# Mutating a minibinder against an Ensifer DUF982 protein

The target is a DUF982 domain-containing protein from Ensifer.

Target sequence: MIYTELIWSTPLHINLPNGKEHTVSSVNEAFALVQDGWPRIDGEQYRQCCLTCRAALNGRAPAAVAREHFIAACLEAGAKLSALSPVPPRVTDGTAFSSQHK

Starting binder sequence: QHHLSLGIRPPYQVYGRKEAVRIGLSLLKLFEAPDVSNKKYEEAFDSISDVLDENENASEEEKKELVRKIFKSYGFKEIN

Modelled complex:
């Protein structure tokens, strides 16, 4: 089922140390990258990313937590990252949120 | 404008993202989020990263308080 893919709302664009670029939109895509030729397989963040991606794919962790661990693993491996993001949420003291906040 | 409807942010700042992972995931254990969607989880962590980048000189306690406020604003409920 394609609806088990755990798609992130904000894709990541990464530039690996080998010069390859990827746009990563889901836990499945992130897991595939860390499972095949990842630049730094002896790191703690790599371990956490692999564990958390697997847990998320099995329905045992939120996709967003896997995303945060993947970002950490990328930083550990020396990749450069950016997010393909919508307008950032505004966060200030005393600011009211609408329930229709985008 | 372009043939893709992509909004591209500036590259993630290493500092704010590392702090968001460290502090955010640590404090997340103190919250329940039964009704928070994955989208809101992502927005919360992106907001945490941005705020921590803007507050690099804040104390550990001040950073934790900023993170707690952000989680609450996204519907996370503190267990305490």
């Amino acid at each position: 089922m394609i609806y088990t893919e755990l798609i992130w709302s904000t894709p990541l664009h990464i530039n690996l140390p080998n010069g390859k670029e990827h746009t990563v939109s889901s836990v499945n895509e992130a897991f595939a990258l860390v499972q095949d030729g990842w630049p730094r397989i002896d790191g703690e963040q790599y371990r956490q990313c692999c564990l958390t991606c697997r847990a998320a794919l099995n329905g045992r962790a939120p996709a967003a937590v896997a995303r945060e661990h993947f970002i950490a693993a990328c930083l550990e491996a020396g990749a450069k990252l950016s997010a393909l993001s919508p307008v950032p949420p505004r966060v200030t003291d005393g600011t009211a949120f609408s329930s229709q906040h985008k | 404008q372009h043939h893709l409807s992509l909004g591209i942010r500036p590259p993630y700042q290493v500092y704010g993202r590392k702090e968001a992972v460290r502090i955010g995931l640590s404090l997340l254990k103190l919250f329940e989020a039964p009704d928070v969607s994955n989208k809101k989880y992502e927005e919360a962590f992106d907001s945490i990263s941005d705020v921590l980048d803007e507050n690099e000189n804040a104390s550990e306690e001040e950073k934790k308080e900023l993170v707690r406020k952000i989680f609450k604003s996204y519907g996370f409920k503190e267990i305490n």

All structures and effects on binding described here are computed, and none has been tested experimentally.

## The binder's N-terminal loop and helices

Round 1 makes the mutation G7K in a binder loop, where Gly7 has no lasting contact with the target. With G7K, the binder is predicted to hold the target about as firmly as before, so the starting design remains the incumbent, the best design so far. The binder shifts on the target, but Lys7 only grazes target Leu84 and Ser85, probably too lightly to matter.

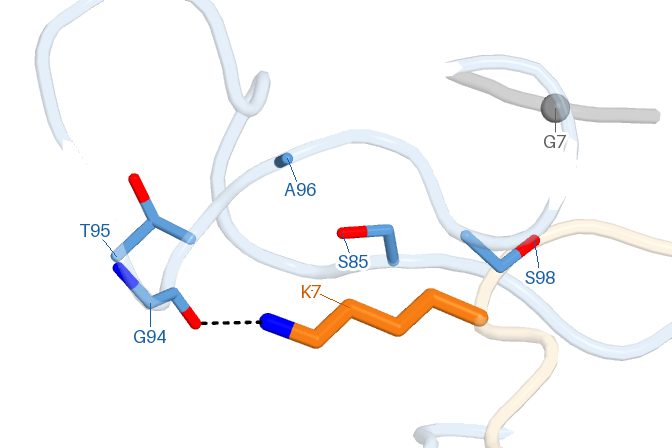
G7K near target Ser85, Gly94 and Thr95, with the old binder laid onto the new pose, the old side chain gray, the new one orange and target residues blue. Only one of the repeated predictions is pictured each time, with dashes for its possible hydrogen bonds; the text goes by what most predictions agree on, which may be fewer bonds.

Round 2 combines G7H, R17D and E42Y. Unlike Gly7, binder Arg17 in helix 1 is engaged: it forms a salt bridge with target Glu68 and rests against Ile71 and Leu75, though close to the like-charged Arg67. Binder Glu42 in helix 2 touches target Trp8, Ser9 and Arg67 and hydrogen-bonds to the backbone of Ser9 and Thr10.

With these mutations in place, the modelled binder falls far short of the incumbent, which stays. No reliable bound arrangement emerges. Reversing the charge beside target Glu68 and removing the Glu42 carboxylate are both plausible causes, which this round cannot separate.

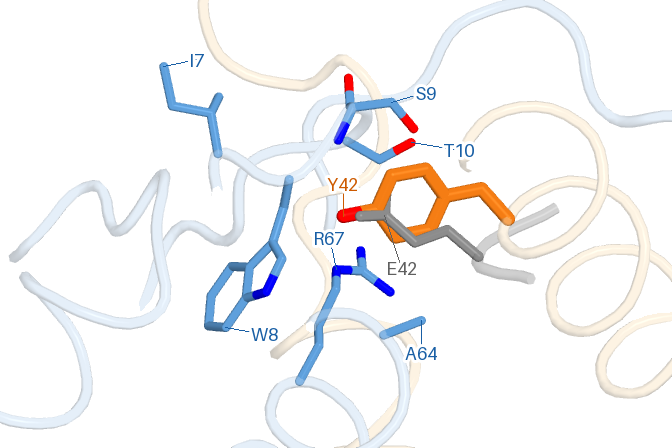
E42Y, laid onto the earlier design's pose, with target Trp8, Ser9, Thr10 and Arg67.

Round 3 tries S73M in binder helix 3, where Ser73 makes no consistent target contact. In the S73M variant, the computed interaction is roughly preserved, and the mutation is not kept. The pose shifts, but Met73 finds no steady partner either, which suggests that this position contributes little.

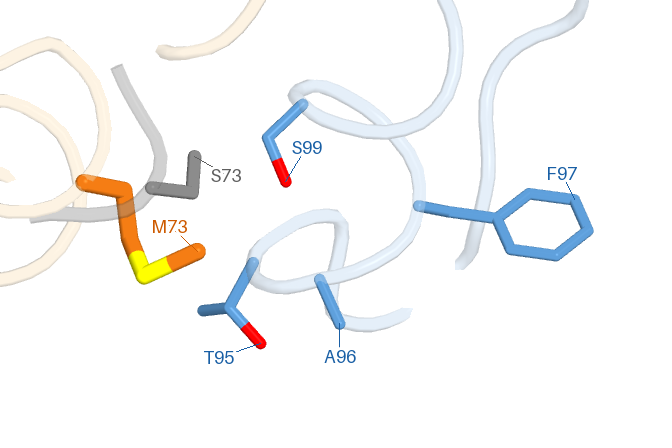
S73M with target Thr95, Ala96, Phe97 and Ser99.

Round 4 brings together R9L, V21F and F45I. Binder Arg9, in strand 1, brushes target Ala83. Binder Val21 in helix 1 lies against target Glu68 and Ala72, and binder Phe45 in helix 2 also meets Glu68.

Compared with the incumbent, this variant's predicted binding is far worse, and it is dropped. It cannot be placed on the target with confidence. A phenyl ring may be too large for the space valine fills, although the other mutations could also be responsible.

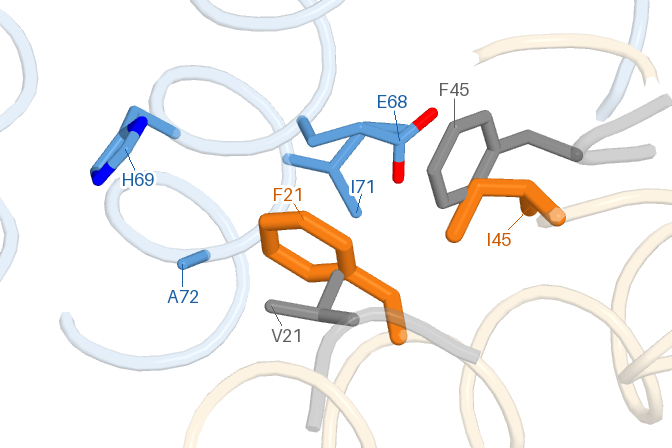
V21F and F45I with target Glu68, His69, Ile71 and Ala72.

## Around the target helix and the binder strand

Round 5 makes Y41I in binder helix 2, where Tyr41 rests against target Pro62 and Ala64 at the start of a helix. With Y41I, the binder is predicted to hold the target far more firmly, and this variant becomes the incumbent.

Ile41 touches the same residues, but the binder shifts, and its Asn38 now sits against target Ala64 and hydrogen-bonds to the backbone of Ala63 and Ala64. The first turn of a helix has unpaired backbone NH groups that welcome such a partner. The smaller isoleucine probably lets Asn38 reach them while preserving the nonpolar contact.

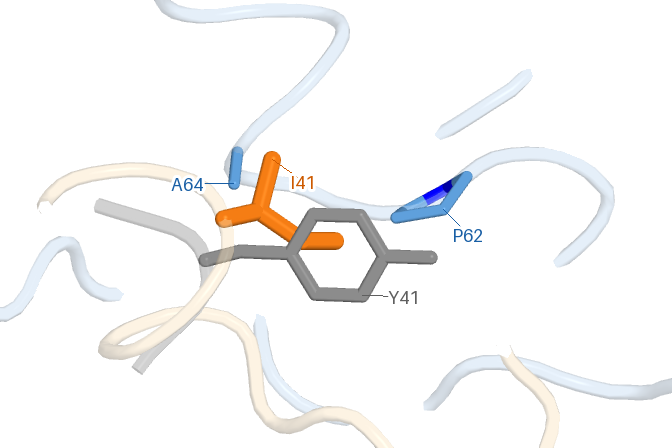
Y41I with target Pro62 and Ala64.

Round 6 combines R9P, V21M and D46V. In the incumbent, the backbone of binder Arg9 hydrogen-bonds to target Ser82 and Ala83, and the residue lies against Ala83 and Ser85. Binder Val21 touches target Ala72, while binder Asp46 in helix 2 only skims target Arg67.

With these mutations in place, the binder is expected to underperform the incumbent by a wide margin, so none is kept. The complex has no dependable predicted structure. Proline is a reasonable suspect, since it lacks the backbone NH used in strand pairing, but its effect is not isolated.

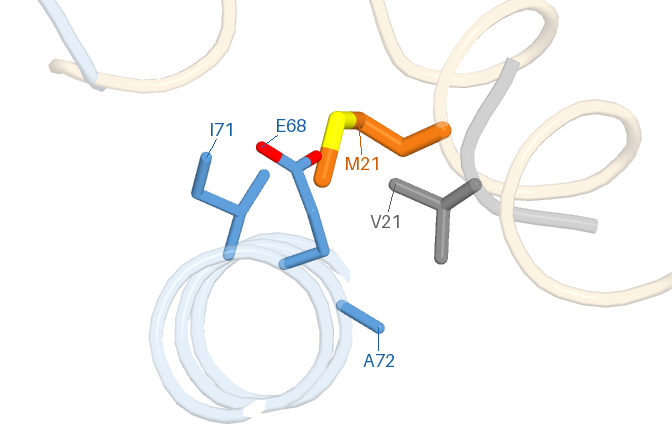
V21M, laid onto the earlier design's pose, with target Glu68, Ile71 and Ala72.

Round 7 tries P11Q, I41F and F45K. Binder Pro11 in strand 1 lightly touches target Leu81 and Ser82, while binder Ile41 meets target Pro62 and Ala64, and Phe45 meets target Glu68.

In this variant, the computed interaction is greatly weakened, and the incumbent stands. There is no trustworthy pose to inspect. Returning an aromatic ring to position 41 may undo the benefit of removing tyrosine, though the accompanying mutations leave that uncertain.

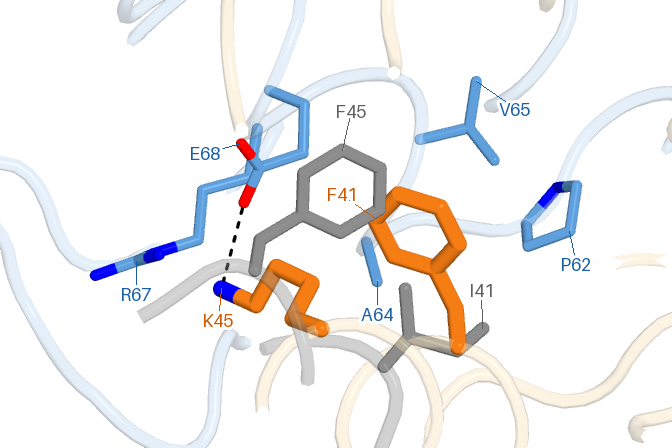
I41F and F45K with target Pro62, Ala64, Arg67 and Glu68.

Round 8 makes I8E in binder strand 1, where Ile8 lies against target His13 and Leu84. Set against the incumbent, the I8E variant has about equivalent predicted binding and is not adopted.

Glu8 makes no lasting target contact. Binder Glu42 also loses a hydrogen bond to target Thr10, while binder Arg17 is no longer close to target Arg67. Relief of that repulsion may offset the losses, or the Ile8 side chain may simply matter little.

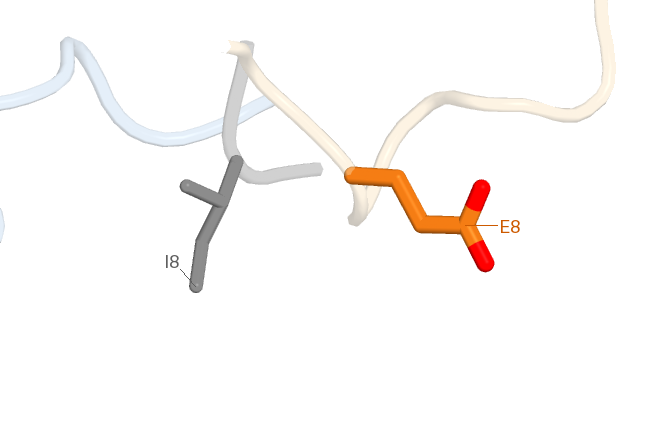
I8E, with the old binder laid onto the new pose and no target residue near enough to draw.

Round 9 tries L25N in binder helix 1, where Leu25 leans on target Glu68 and His69. With L25N, the binder is predicted to hold the target less firmly, so leucine stays.

Asn25 forms a hydrogen bond to His69 but gives up leucine's packing. A polar side chain must shed water to make such a bond, so the net gain is often small, and here it seems not to repay the lost contact.

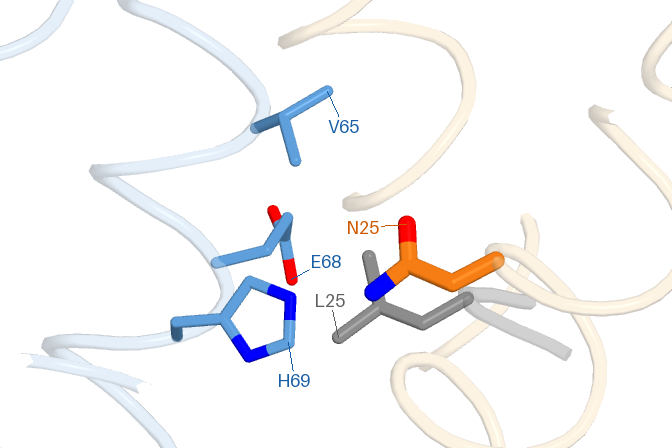
L25N with target Val65, Glu68 and His69.

## Along binder helix 2

Round 10 makes E42Y alone. Binder Glu42 touches target Trp8, Ser9 and Arg67, and hydrogen-bonds to the backbone of Ser9 and Thr10 and to the Thr10 side chain.

With E42Y in place, the modelled binder falls far behind the incumbent, and Glu42 is retained. No convincing complex is found. The bulky, neutral tyrosine presumably cannot replace a carboxylate that accepts hydrogen bonds from this target loop. This mutation might have sufficed to cause the result of round 2, although that round began from a different design.

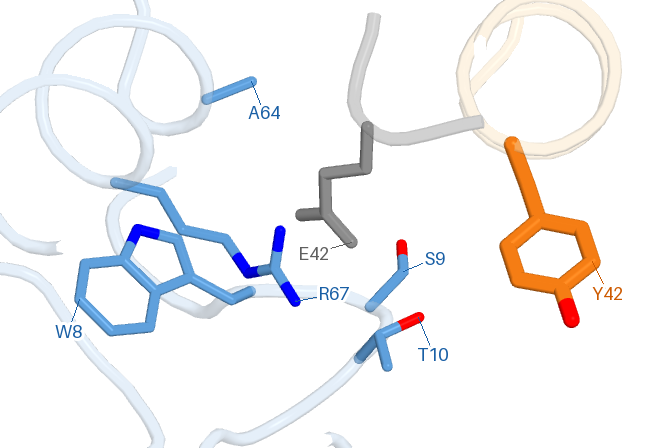
E42Y, laid onto the earlier design's pose, with target Trp8, Ser9, Thr10, Ala64 and Arg67.

Round 11 tries N38Q. Binder Asn38 hydrogen-bonds to the backbone of target Ala63 and Ala64 and rests against Ala64. In the N38Q variant, the predicted interaction is weakened, and the mutation is discarded.

Gln38 bonds to the backbone of target Ile7 instead. Glutamine carries the same amide on a chain one carbon longer, so reach appears to matter: asparagine fits the start of the target helix, and glutamine probably overshoots.

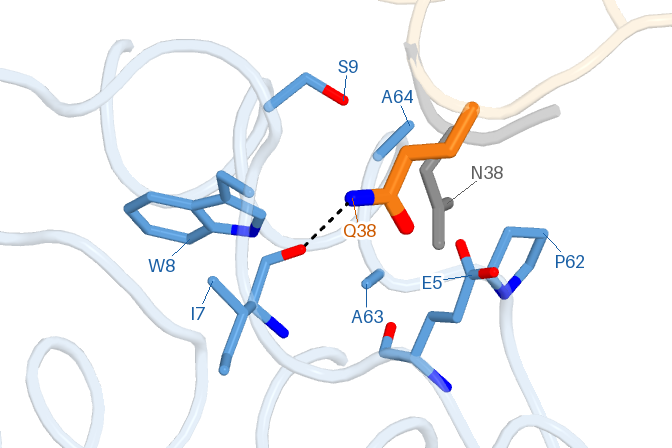
N38Q with target Ile7, Pro62, Ala63 and Ala64.

Round 12 combines I8F, R9F and N38H. Binder Ile8 touches target His13 and Leu84, binder Arg9 runs along the target strand at Ser82, Ala83 and Ser85, and binder Asn38 bonds to target Ala63 and Ala64.

Against the incumbent, this variant's computed binding is far worse, and nothing is carried forward. Its position on the target is too uncertain to assign contacts. Round 11 makes the loss of Asn38 a likely contributor, but the new rings on the strand could also interfere.

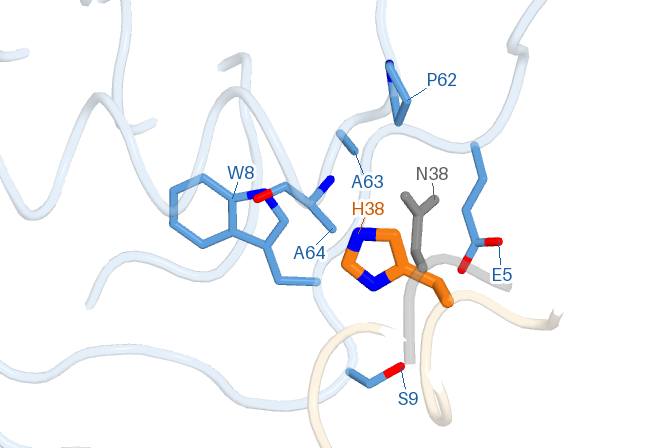
N38H, laid onto the earlier design's pose, with target Pro62, Ala63 and Ala64.

Round 13 makes F45Q, replacing the binder ring that lies against target Glu68. With F45Q, the binder is expected to hold the target about as firmly, and the incumbent keeps Phe45.

Gln45 still rests against Glu68 and adds a hydrogen bond to it. Binder Tyr12, Arg17 and Glu42 gain contact with target Ser82, Glu68 and Ala64, respectively. Binder Lys18 loses contact with target Leu75, and Arg17 no longer sits close to target Arg67. These changes seem to balance, suggesting that position 45 does not require an aromatic ring.

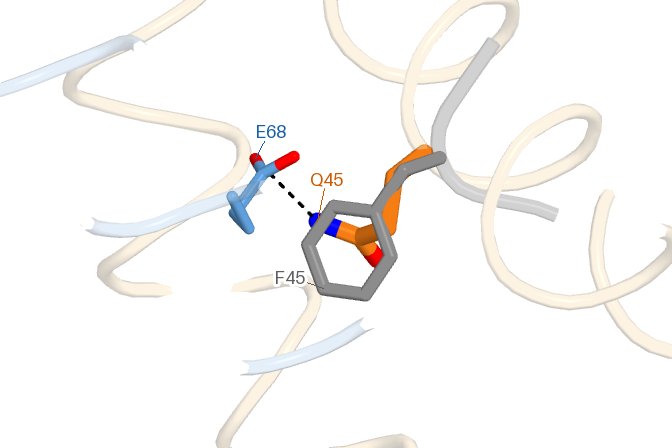
F45Q with target Glu68.

## The binder strand, its flanking loops and helix 2

Round 14 tries Q13H in the loop after binder strand 1, where Gln13 has no steady target partner. With Q13H in place, the binder is predicted to outbind the incumbent and replaces it, now carrying Y41I and Q13H. The binder's new His13 makes no lasting target contact either, so the contacts do not explain the gain.

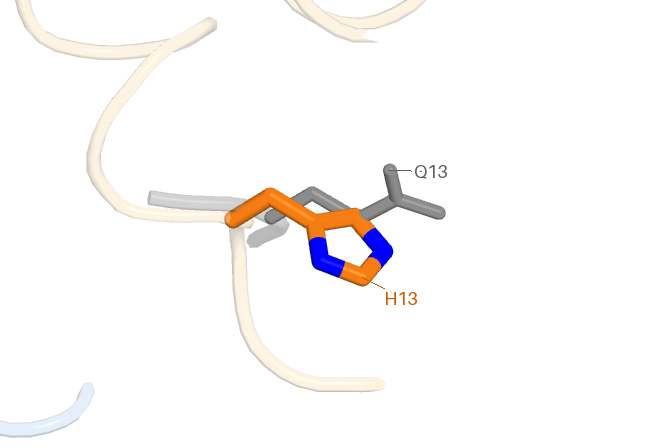
Q13H on the binder, with no target residue near enough to draw.

Round 15 combines S5T, G7A and P10I. Binder loop residues Ser5 and Gly7 pair backbone to backbone with target Val87 and Ser85, respectively. Binder Pro10 in strand 1 just brushes target Leu81 and Ser82. In this variant, the computed interaction is strengthened, and all three mutations join the incumbent.

Thr5 has no steady contact, and Ala7 only grazes target Ser85, Pro86 and Val87. Binder Ile10 now pairs with the backbone of target Ala83 and touches Ser85, while binder Ile8 pairs with Ser85 and trades its contact with target His13 for Val87. Binder Arg9 gains a hydrogen bond to that histidine, and binder Leu6 leaves target Ser85 and Pro86.

The strand pairing has thus slid by one residue. Replacing proline supplies a backbone NH, and isoleucine favors strands, so P10I offers a plausible explanation, but no mutation here can be credited alone.

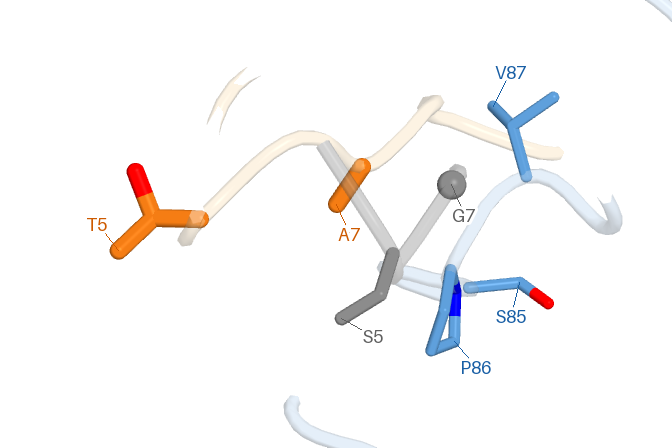
G7A and S5T with target Ser85, Pro86 and Val87.

Round 16 tries N38L, F45H and D50V, all in binder helix 2. Asn38 touches target Ala63 and Ala64 and bonds to their backbone, Phe45 meets target Glu68, and Asp50 has no consistent target contact.

Compared with the incumbent, this variant's predicted binding is far worse, and it is set aside. No bound arrangement is well supported. Leucine is close to asparagine in size but cannot make its side-chain hydrogen bonds, a likely cost that cannot be separated from the other mutations.

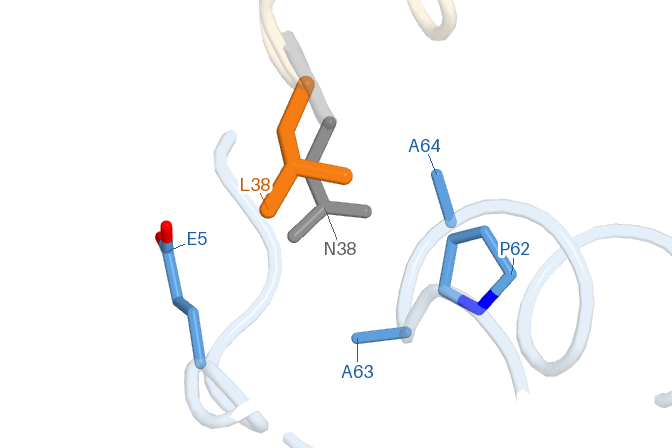
N38L, laid onto the earlier design's pose, with target Pro62, Ala63 and Ala64.

## The interface as a whole

The best design carries S5T, G7A, P10I, Q13H and Y41I. It is predicted to bind far better than the starting design, with a confidently modelled interface.

Its sequence: QHHLTLAIRIPYHVYGRKEAVRIGLSLLKLFEAPDVSNKKIEEAFDSISDVLDENENASEEEKKELVRKIFKSYGFKEIN

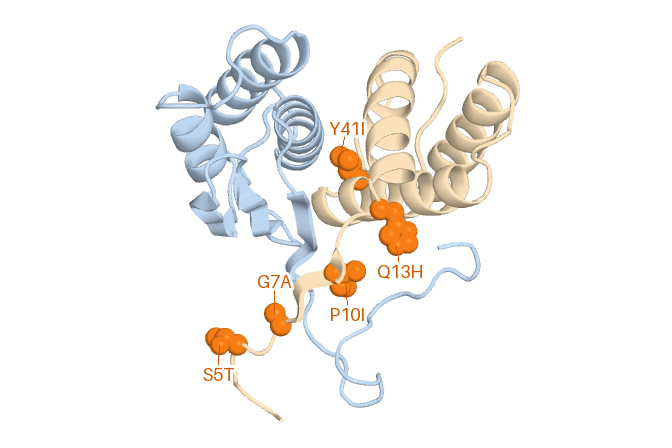
The whole final complex, with the target pale blue, the binder pale orange and side chains that differ from the start as orange spheres.

In binder helix 2, the predictions favor a short amide, Asn38, at the backbone of target Ala63 and Ala64, and a compact nonpolar residue, Ile41, against target Pro62 and Ala64. They also favor the Glu42 carboxylate at target Ser9 and Thr10. Position 45 accepts phenylalanine or glutamine beside target Glu68.

In helix 1, they favor nonpolar Leu25 against target Glu68 and His69. Binder Arg17, Lys18, Val21 and Leu28 extend this surface over target Val65, Ile71, Ala72 and Leu75, although none is mutated alone.

Along the target strand, the favored design pairs the backbones of binder Ile8, Ile10 and Tyr12 with target Ser85, Ala83 and Leu81. Binder Arg9 and Tyr12 add hydrogen bonds to target His13 and Arg67, respectively. Histidine is preferred at binder position 13 for reasons that remain unclear.

The predictions argue most clearly against tyrosine at binder position 41 or 42, a longer amide at 38 and asparagine at 25. Proline within the pairing strand, a negative charge at 17 and larger residues at 21 also warrant caution, though that evidence comes only from combined mutations.